Designing an antibody against a stress-response A/B barrel protein

The target is a stress-response A/B barrel domain-containing protein from Thalassiosirophycidae.

Target sequence: MATVVDHIVLLKVRPDATDEEIKRLFDGTANLKAIPGVISITIGATFVEPWMGDRRGGYTHALSCRLESKEALKLYQDHELHTKFKMDCIVPILEGPLLAVDYESVVVVAGDSK

Starting antibody Fv, numbered sequentially along each chain: VH: QVQLVQSGAEVKKPGSSVKVSCKASGGTLSRSLVSWVRQAPGQGLEWMGWILPIRGTTNYAQKFQGRVIITADESSNTAYMELNSLKSEDTAVYYCAKLPPTRNPENPPNAFYYLDIWGQGTMVTVSS VL: DIVLTQTPLSLPVSLGDQASISCRSSQSLLDDMEWLGLHWYLQKPGQSPKLLIYKLMLRASGVPDRFSGSGSGTDFTLKISRVEAEDLGVYFCSQADEDPRLTFGAGTKLELK

Here is the predicted structure of the unmutated complex.
Amino acid sequence: MATVVDHIVLLKVRPDATDEEIKRLFDGTANLKAIPGVISITIGATFVEPWMGDRRGGYTHALSCRLESKEALKLYQDHELHTKFKMDCIVPILEGPLLAVDYESVVVVAGDSK
Amino acid sequence: QVQLVQSGAEVKKPGSSVKVSCKASGGTLSRSLVSWVRQAPGQGLEWMGWILPIRGTTNYAQKFQGRVIITADESSNTAYMELNSLKSEDTAVYYCAKLPPTRNPENPPNAFYYLDIWGQGTMVTVSS
Amino acid sequence: DIVLTQTPLSLPVSLGDQASISCRSSQSLLDDMEWLGLHWYLQKPGQSPKLLIYKLMLRASGVPDRFSGSGSGTDFTLKISRVEAEDLGVYFCSQADEDPRLTFGAGTKLELK
Repeated sequence: MATVVDHIVLLKVRPDATDEEIKRLFDGTANLKAIPGVISITIGATFVEPWMGDRRGGYTHALSCRLESKEALKLYQDHELHTKFKMDCIVPILEGPLLAVDYESVVVVAGDSK
Repeated sequence: QVQLVQSGAEVKKPGSSVKVSCKASGGTLSRSLVSWVRQAPGQGLEWMGWILPIRGTTNYAQKFQGRVIITADESSNTAYMELNSLKSEDTAVYYCAKLPPTRNPENPPNAFYYLDIWGQGTMVTVSS
Repeated sequence: DIVLTQTPLSLPVSLGDQASISCRSSQSLLDDMEWLGLHWYLQKPGQSPKLLIYKLMLRASGVPDRFSGSGSGTDFTLKISRVEAEDLGVYFCSQADEDPRLTFGAGTKLELK
């Protein structure tokens, strides 16, 4: 079994962010795949269905980045592509500080040949 | 774009009160912190307090606690600042200014307190 | 309470000069989200203050790219690459605590020599 690092970021996007600003946030994640050690990146708007209680704490969007290791996480966070993404796509639309958590995960994949 | 228009200049005697209005057009103040900032002649900017109109919550600078009352009327899209027990040192231009609107009126933004739109200012002169 | 110390208080320049204005916070800010809480305003003669730079380095609408903001920790800088006549006035930095309660620097007057 391989151990990886998950980097989860929760965003509070301001209510007057434009559709173009939101599109830039979503599209901006594409450049982050180029950073060595990134396994996967996803981004999405949070939601509440009528059958759910709202437990989102005001966070409107989530970004999930899976990385090969803690060293890969440090390289990712220091990388110029990441810095540019944060300053161009995240910071302008934030209403308040983002929340970030990092944890090690044990990965079990279907058809694991190891 | 939101515009903020303030009431006209006032001349007051010491010991009296003044109430300055700040009316918004082009958008609602309801979810924006509305802040009051004053500037004595030749001096810098001094924050007095804010109101979040949708909740009616206020916060006042310690210097003005007990003398300032900040209110809002959502139906007229207008905020007010009343300063009581005026002294000659209260002679200043009084500005209203607003933050961008918040999604979270229960917990207004605290780290990103910038005033994106300012009123034209209201000169208040306190003299005997 | 946060204290913001601006230097210099007066900055005489010639048109076309590069200008640099410092703002130092009494509160040590430990991460980059907190550094985004530093903002700059310009008050031109006879006018209300107007937002110039917000979230440390973002230019407000209509602000030309000759203006840039930077900084970290307690030390923040506003730079003007080539001063023009319309840039003259008083520059204020600002920061808020967690209540929030707003603080301004004392201002830096950018003026012709």

All structures and binding effects described here are computed, not measured.

What happens in the first round, with heavy-chain R103Y? Arg103, in CDR-H3, hydrogen-bonds to the backbone of target Val13 and Arg14, rests against Pro15 and Thr60, and bonds to Glu95 through its own backbone. The variant is a poorer predicted binder than the starting design, which remains the running best. No reliable binding geometry emerges, but a rigid ring probably cannot reproduce arginine's reach to the target backbone.

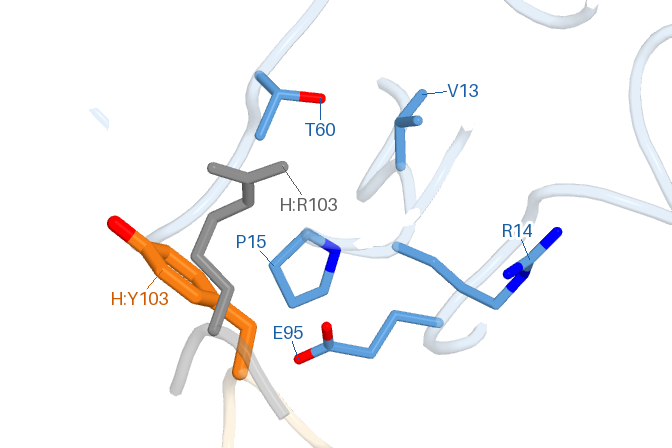
Heavy-chain R103Y near target Val13, Arg14, Pro15 and Glu95, with the old side chain gray, the new one orange and target residues blue. The close-ups each come from a single predicted structure, whose polar contacts are dashed; only those that persist from model to model count as bonds in the text.

How does heavy-chain P109K + F112N fare together with light-chain L58R? Pro109 lies against target Glu95, Phe112 covers Leu94 through Gly96, and Leu58 touches Val91 and Pro92 in a target helix. Predicted affinity falls sharply, and the placement of the antibody becomes uncertain. Putting polar groups on largely nonpolar surfaces is a plausible cause, though no single mutation can be blamed.

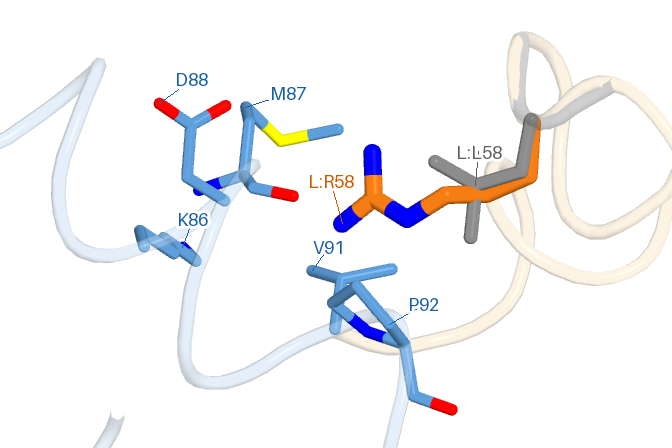
Light-chain L58R, overlaid on the earlier design's pose, near target Met87, Val91 and Pro92.

Does light-chain L102I matter, given that Leu102 in CDR-L3 has no lasting contact with the target? The modelled interface improves, and this becomes the running best. Ile102 also stays off the target, but heavy-chain Phe112 gains target Pro97, while heavy-chain Pro101 loses Asp16 and Pro109 loses Glu95. The effect may be indirect, through the way the antibody's loops settle together.

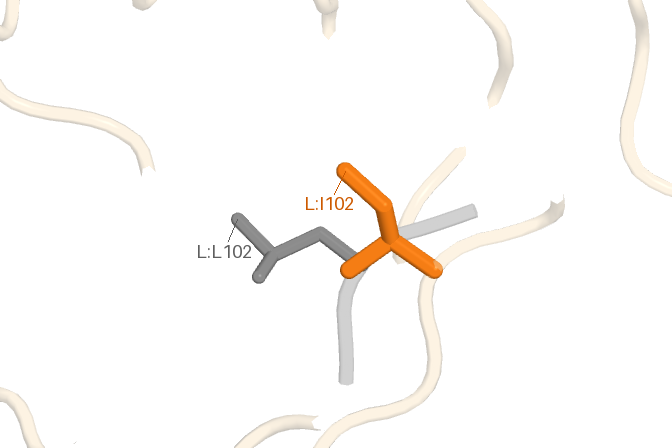
Light-chain L102I, with no target residue close enough to be drawn.

What does heavy-chain R103S do to the running best, where Arg103 still bonds to the backbone of target Val13 and Arg14? Computed binding goes down, so arginine stays. Ser103 keeps the contact with target Pro15 and the backbone bond to Glu95, and adds a side-chain bond to Glu95, which heavy-chain Pro109 touches again. In this setting, those gains apparently do not repay the loss of Val13, Arg14 and Thr60.

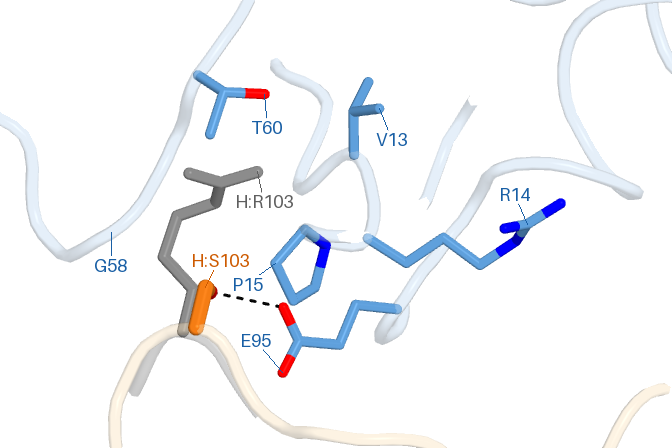
Heavy-chain R103S near target Val13, Arg14, Pro15 and Glu95.

What about heavy-chain N104H? In the running best, Asn104 hydrogen-bonds to target Glu95 through both backbone and side chain. The mutation is predicted to weaken binding greatly. The new contacts cannot be read with confidence, but the bulkier ring may fit poorly where a small amide sat.

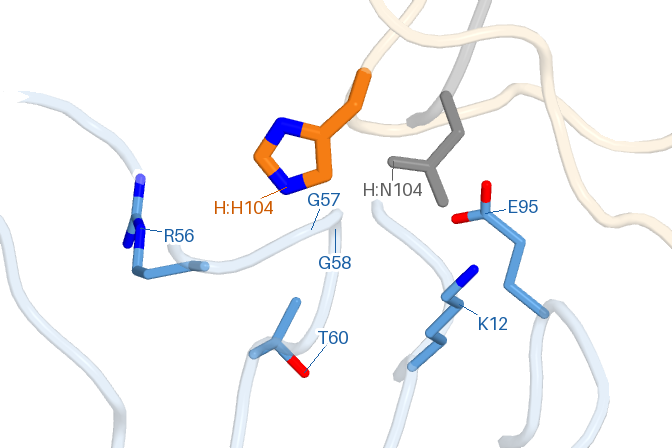
Heavy-chain N104H near target Lys12, Gly58 and Glu95.

What follows from heavy-chain R103I + N104V with light-chain M33L? Arg103 and Asn104 bond to the target's Val13, Arg14 and Glu95, while Met33 lies against Pro97 and Leu98. This is a far poorer predicted binder, without a dependable bound structure. Neither isoleucine nor valine has a side chain that can hydrogen-bond, a likely cost, although the light-chain mutation may contribute too.

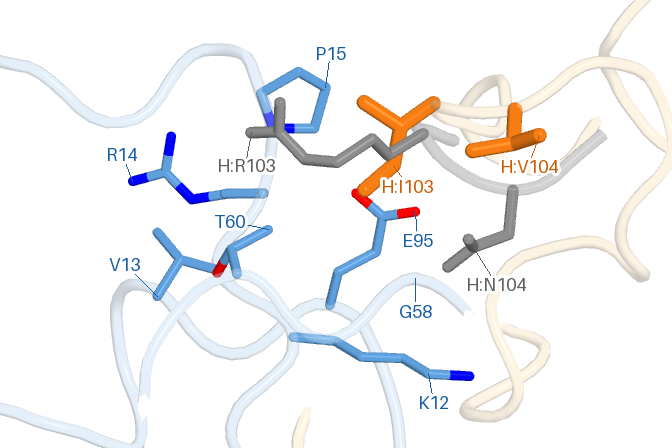
Heavy-chain R103I + N104V near target Lys12, Val13, Arg14 and Glu95.

Where does heavy-chain R103H lead, with Arg103 spanning target Val13, Arg14, Pro15 and Thr60? The modelled interface deteriorates badly and settles into no trustworthy arrangement. Histidine can donate hydrogen bonds, but it is shorter than arginine and usually uncharged. Together with the tyrosine result, this suggests that rings suit the position poorly.

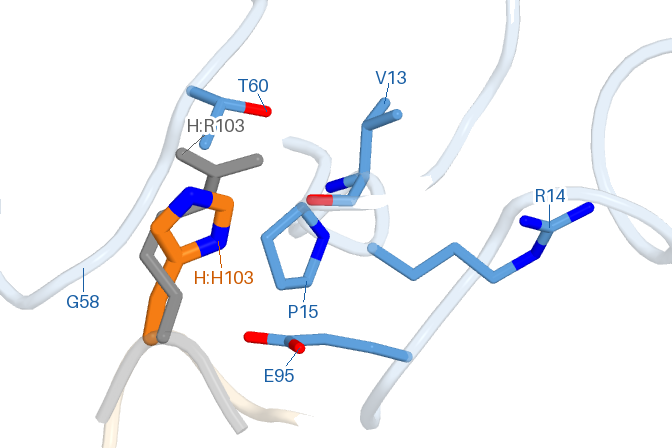
Heavy-chain R103H near target Val13, Arg14, Pro15 and Thr60.

How does the design respond to heavy-chain P101V + R103K + F112Y? Pro101 touches target Pro15, Arg103 bonds to the adjacent backbone, and Phe112 covers Leu94 through Pro97, with a backbone bond to Glu95. Computed binding drops steeply, and the docking is unresolved. Valine may relax a loop shape set by proline, and lysine offers fewer hydrogen-bond donors than arginine, but the effects cannot be separated.

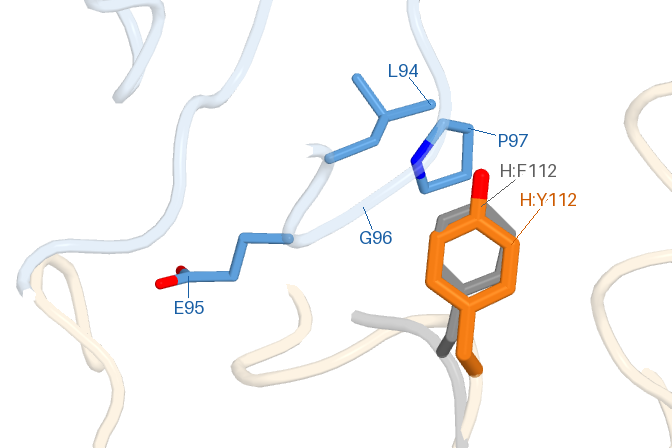
Heavy-chain F112Y near target Leu94, Glu95, Gly96 and Pro97.

What comes of heavy-chain S32H + N104T + P109K? Asn104 bonds to target Glu95, while Ser32 in CDR-H1 and Pro109 have no persistent target contact in the running best. Predicted affinity rises, and all three mutations are carried forward. Thr104 hydrogen-bonds to target Lys12 instead of Glu95, Lys109 just grazes Lys12, and His32 stays clear of the target. A new hold on Lys12 may be the benefit, but the credit belongs to the set.

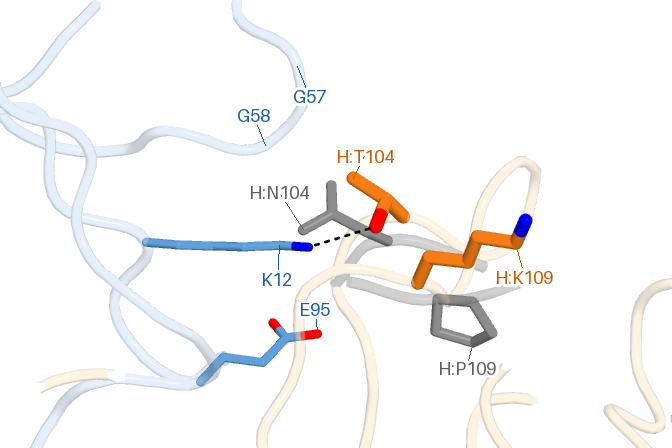
Heavy-chain N104T + P109K near target Lys12, Gly58 and Glu95.

What does heavy-chain R103S do in this new background, where Arg103 retains its bonds to target Val13, Arg14 and Glu95? This time it is predicted to strengthen binding, and it joins the running best. Ser103 again touches target Pro15 and bonds to Glu95 through backbone and side chain, and the backbone of heavy-chain Lys109 now bonds to target Lys12. With position 104 turned toward Lys12, serine may fill a vacancy at Glu95. The same mutation can have opposite effects depending on its neighbours.

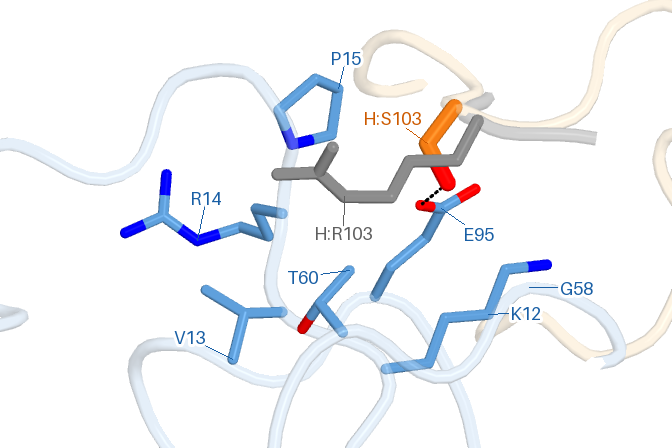
Heavy-chain R103S near target Lys12, Arg14, Pro15 and Glu95.

What does heavy-chain F112Y do alone, where Phe112 lies along target Leu94 through Pro97? Computed binding is essentially unchanged, and phenylalanine stays. Tyr112 keeps the backbone bond to target Glu95 and the packing from Glu95 to Pro97, though it loses Leu94. The ring seems to do the work, with the hydroxyl adding little.

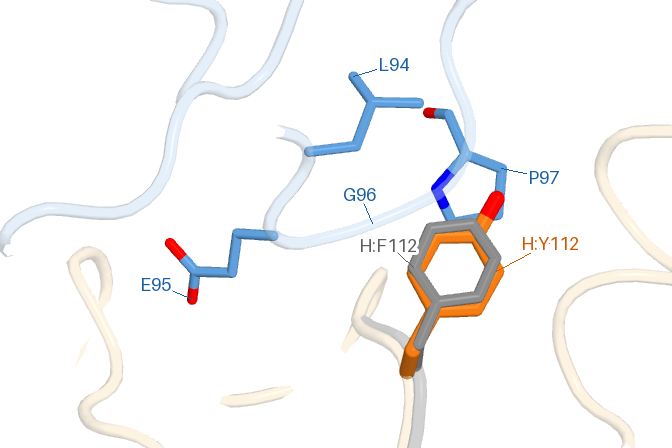
Heavy-chain F112Y beside target Leu94, Glu95, Gly96 and Pro97.

How about heavy-chain N110S? Asn110 hydrogen-bonds to target Tyr59 and, through its backbone, to Lys12. Predicted affinity falls a long way. Ser110 merely leans on Lys12 and makes neither bond, while heavy-chain Lys109 loses its bond to Lys12 and Ala111 loses Glu95. Serine is probably too short to reach Tyr59, and the surrounding loop appears to loosen as a result.

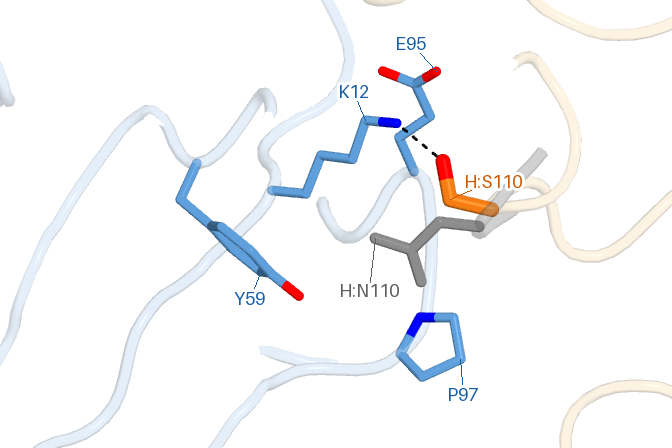
Heavy-chain N110S near target Lys12, Tyr59 and Glu95.

What is the effect of heavy-chain P101L + K109S + A111V? Pro101 touches target Pro15 and Asp16, the Lys109 backbone bonds to Lys12, and Ala111 sits against Glu95. The result is a much poorer predicted binder. Leu101 keeps only Pro15, Ser109 has no regular contact, and Val111 still touches Glu95. Light-chain Lys55 and Leu58 also lose target Pro92, so the combined mutations may shift the whole antibody.

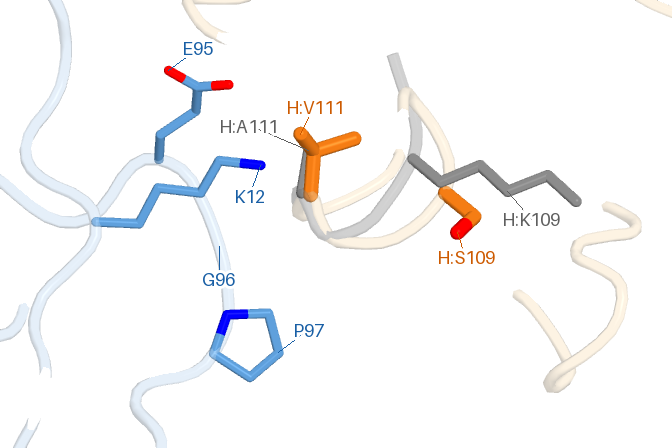
Heavy-chain A111V + K109S near target Lys12, Glu95 and Pro97.

What happens with heavy-chain A111G and light-chain D32V + L58F? Ala111 touches target Glu95, Asp32 forms a salt bridge with Lys86, and Leu58 meets Val91 and Pro92. The modelled interface deteriorates severely, leaving no credible binding mode. A floppier loop, a lost charge pair and a ring crowding the target helix are all possible causes.

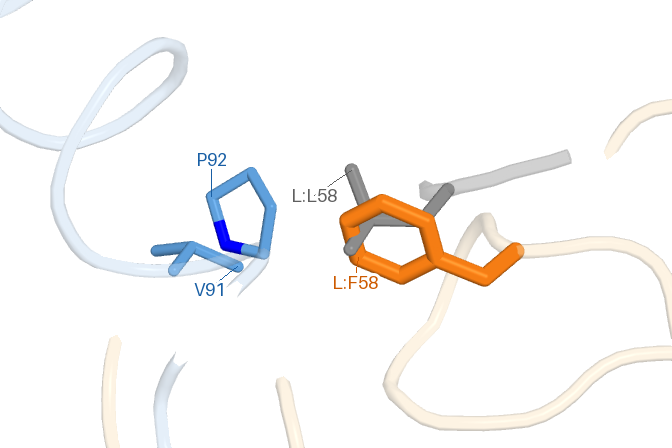
Light-chain L58F near target Val91 and Pro92.

What if light-chain D32W replaces the aspartate that pairs with target Lys86? Predicted affinity holds about level, so Asp32 stays. Trp32 spreads over target Lys86, Met87, Val91 and Leu98, and light-chain Met33 gains Leu94. Meanwhile heavy-chain Lys109 loses its bond to Lys12, heavy-chain Ala111 loses Glu95, and light-chain Lys55 loses its bond to Pro92. The broader nonpolar packing seems to balance these losses and the missing salt bridge.

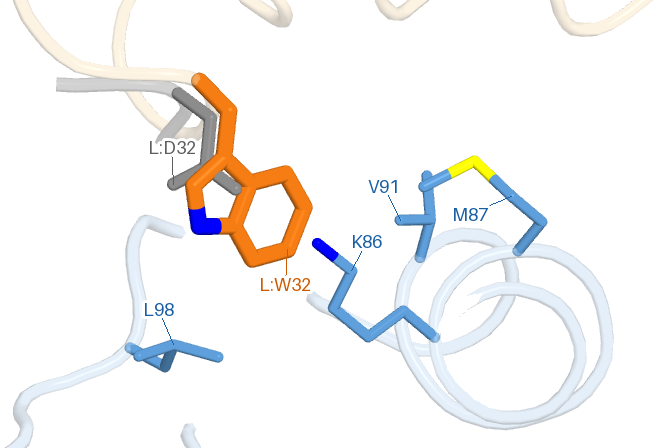
Light-chain D32W near target Lys86, Met87, Val91 and Leu98.

How does heavy-chain K109Y + N110Q fare alongside light-chain L58I? Lys109 and Asn110 bond to target Lys12 through their backbones, Asn110 also bonds to Tyr59, and Leu58 touches Val91 and Pro92. Computed binding goes down. Gln110 preserves both bonds and adds one to the backbone of target Gly57, but Tyr109 makes no stable contact and Ile58 keeps only Val91. Heavy-chain Pro101 and Ala111 also lose their target contacts, so scattered losses probably outweigh the local gain.

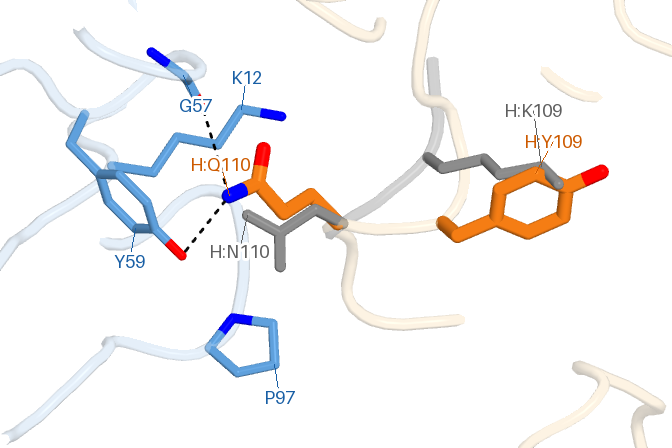
Heavy-chain N110Q + K109Y near target Lys12, Gly57 and Tyr59.

The best design overall comes from round ten and carries heavy-chain S32H + R103S + N104T + P109K with light-chain L102I. It is a far better predicted binder than the start, with a confidently modelled interface.

Final sequence: VH: QVQLVQSGAEVKKPGSSVKVSCKASGGTLSRHLVSWVRQAPGQGLEWMGWILPIRGTTNYAQKFQGRVIITADESSNTAYMELNSLKSEDTAVYYCAKLPPTSTPENPKNAFYYLDIWGQGTMVTVSS VL: DIVLTQTPLSLPVSLGDQASISCRSSQSLLDDMEWLGLHWYLQKPGQSPKLLIYKLMLRASGVPDRFSGSGSGTDFTLKISRVEAEDLGVYFCSQADEDPRITFGAGTKLELK

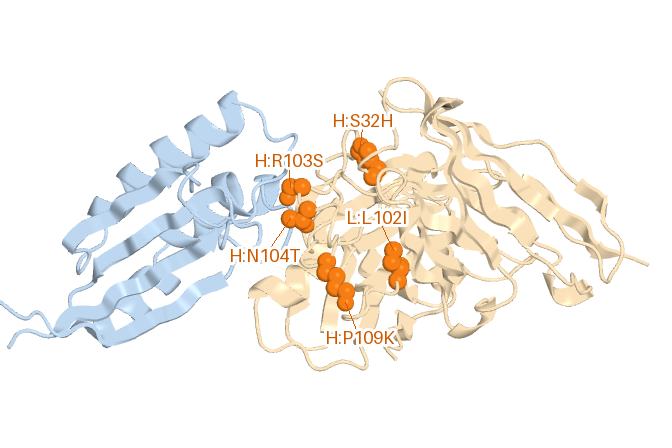
The whole final complex, with the target pale blue, the binder pale orange and side chains that differ from the start shown as orange spheres.

The predictions favor a CDR-H3 that holds target Glu95 and Lys12 with small polar side chains and backbone hydrogen bonds. Heavy-chain Thr102 and Ser103 serve Glu95, while Thr104 and the backbones of Lys109 and Asn110 serve Lys12. Serine at 103 is favored only after S32H + N104T + P109K, and arginine is preferred before that. Position 110 appears to need an amide that reaches target Tyr59, and 112 takes either phenylalanine or tyrosine against the Glu95 to Pro97 loop. Heavy-chain Pro101 and Ala111 are best retained, though they were changed only in combinations.

For the light chain, the favored design places nonpolar Met33, Leu36, Met57 and Leu58 on target Met87, Val91, Pro92, Pro97 and Leu98, with Lys55 bonding to the backbone there. Light-chain position 32 accepts either a salt bridge to target Lys86 or tryptophan packing, and isoleucine is preferred at 102, away from the target. The predictions argue against rings at heavy-chain 103 and 104, against shortening Asn110, and against replacing several established contacts at once.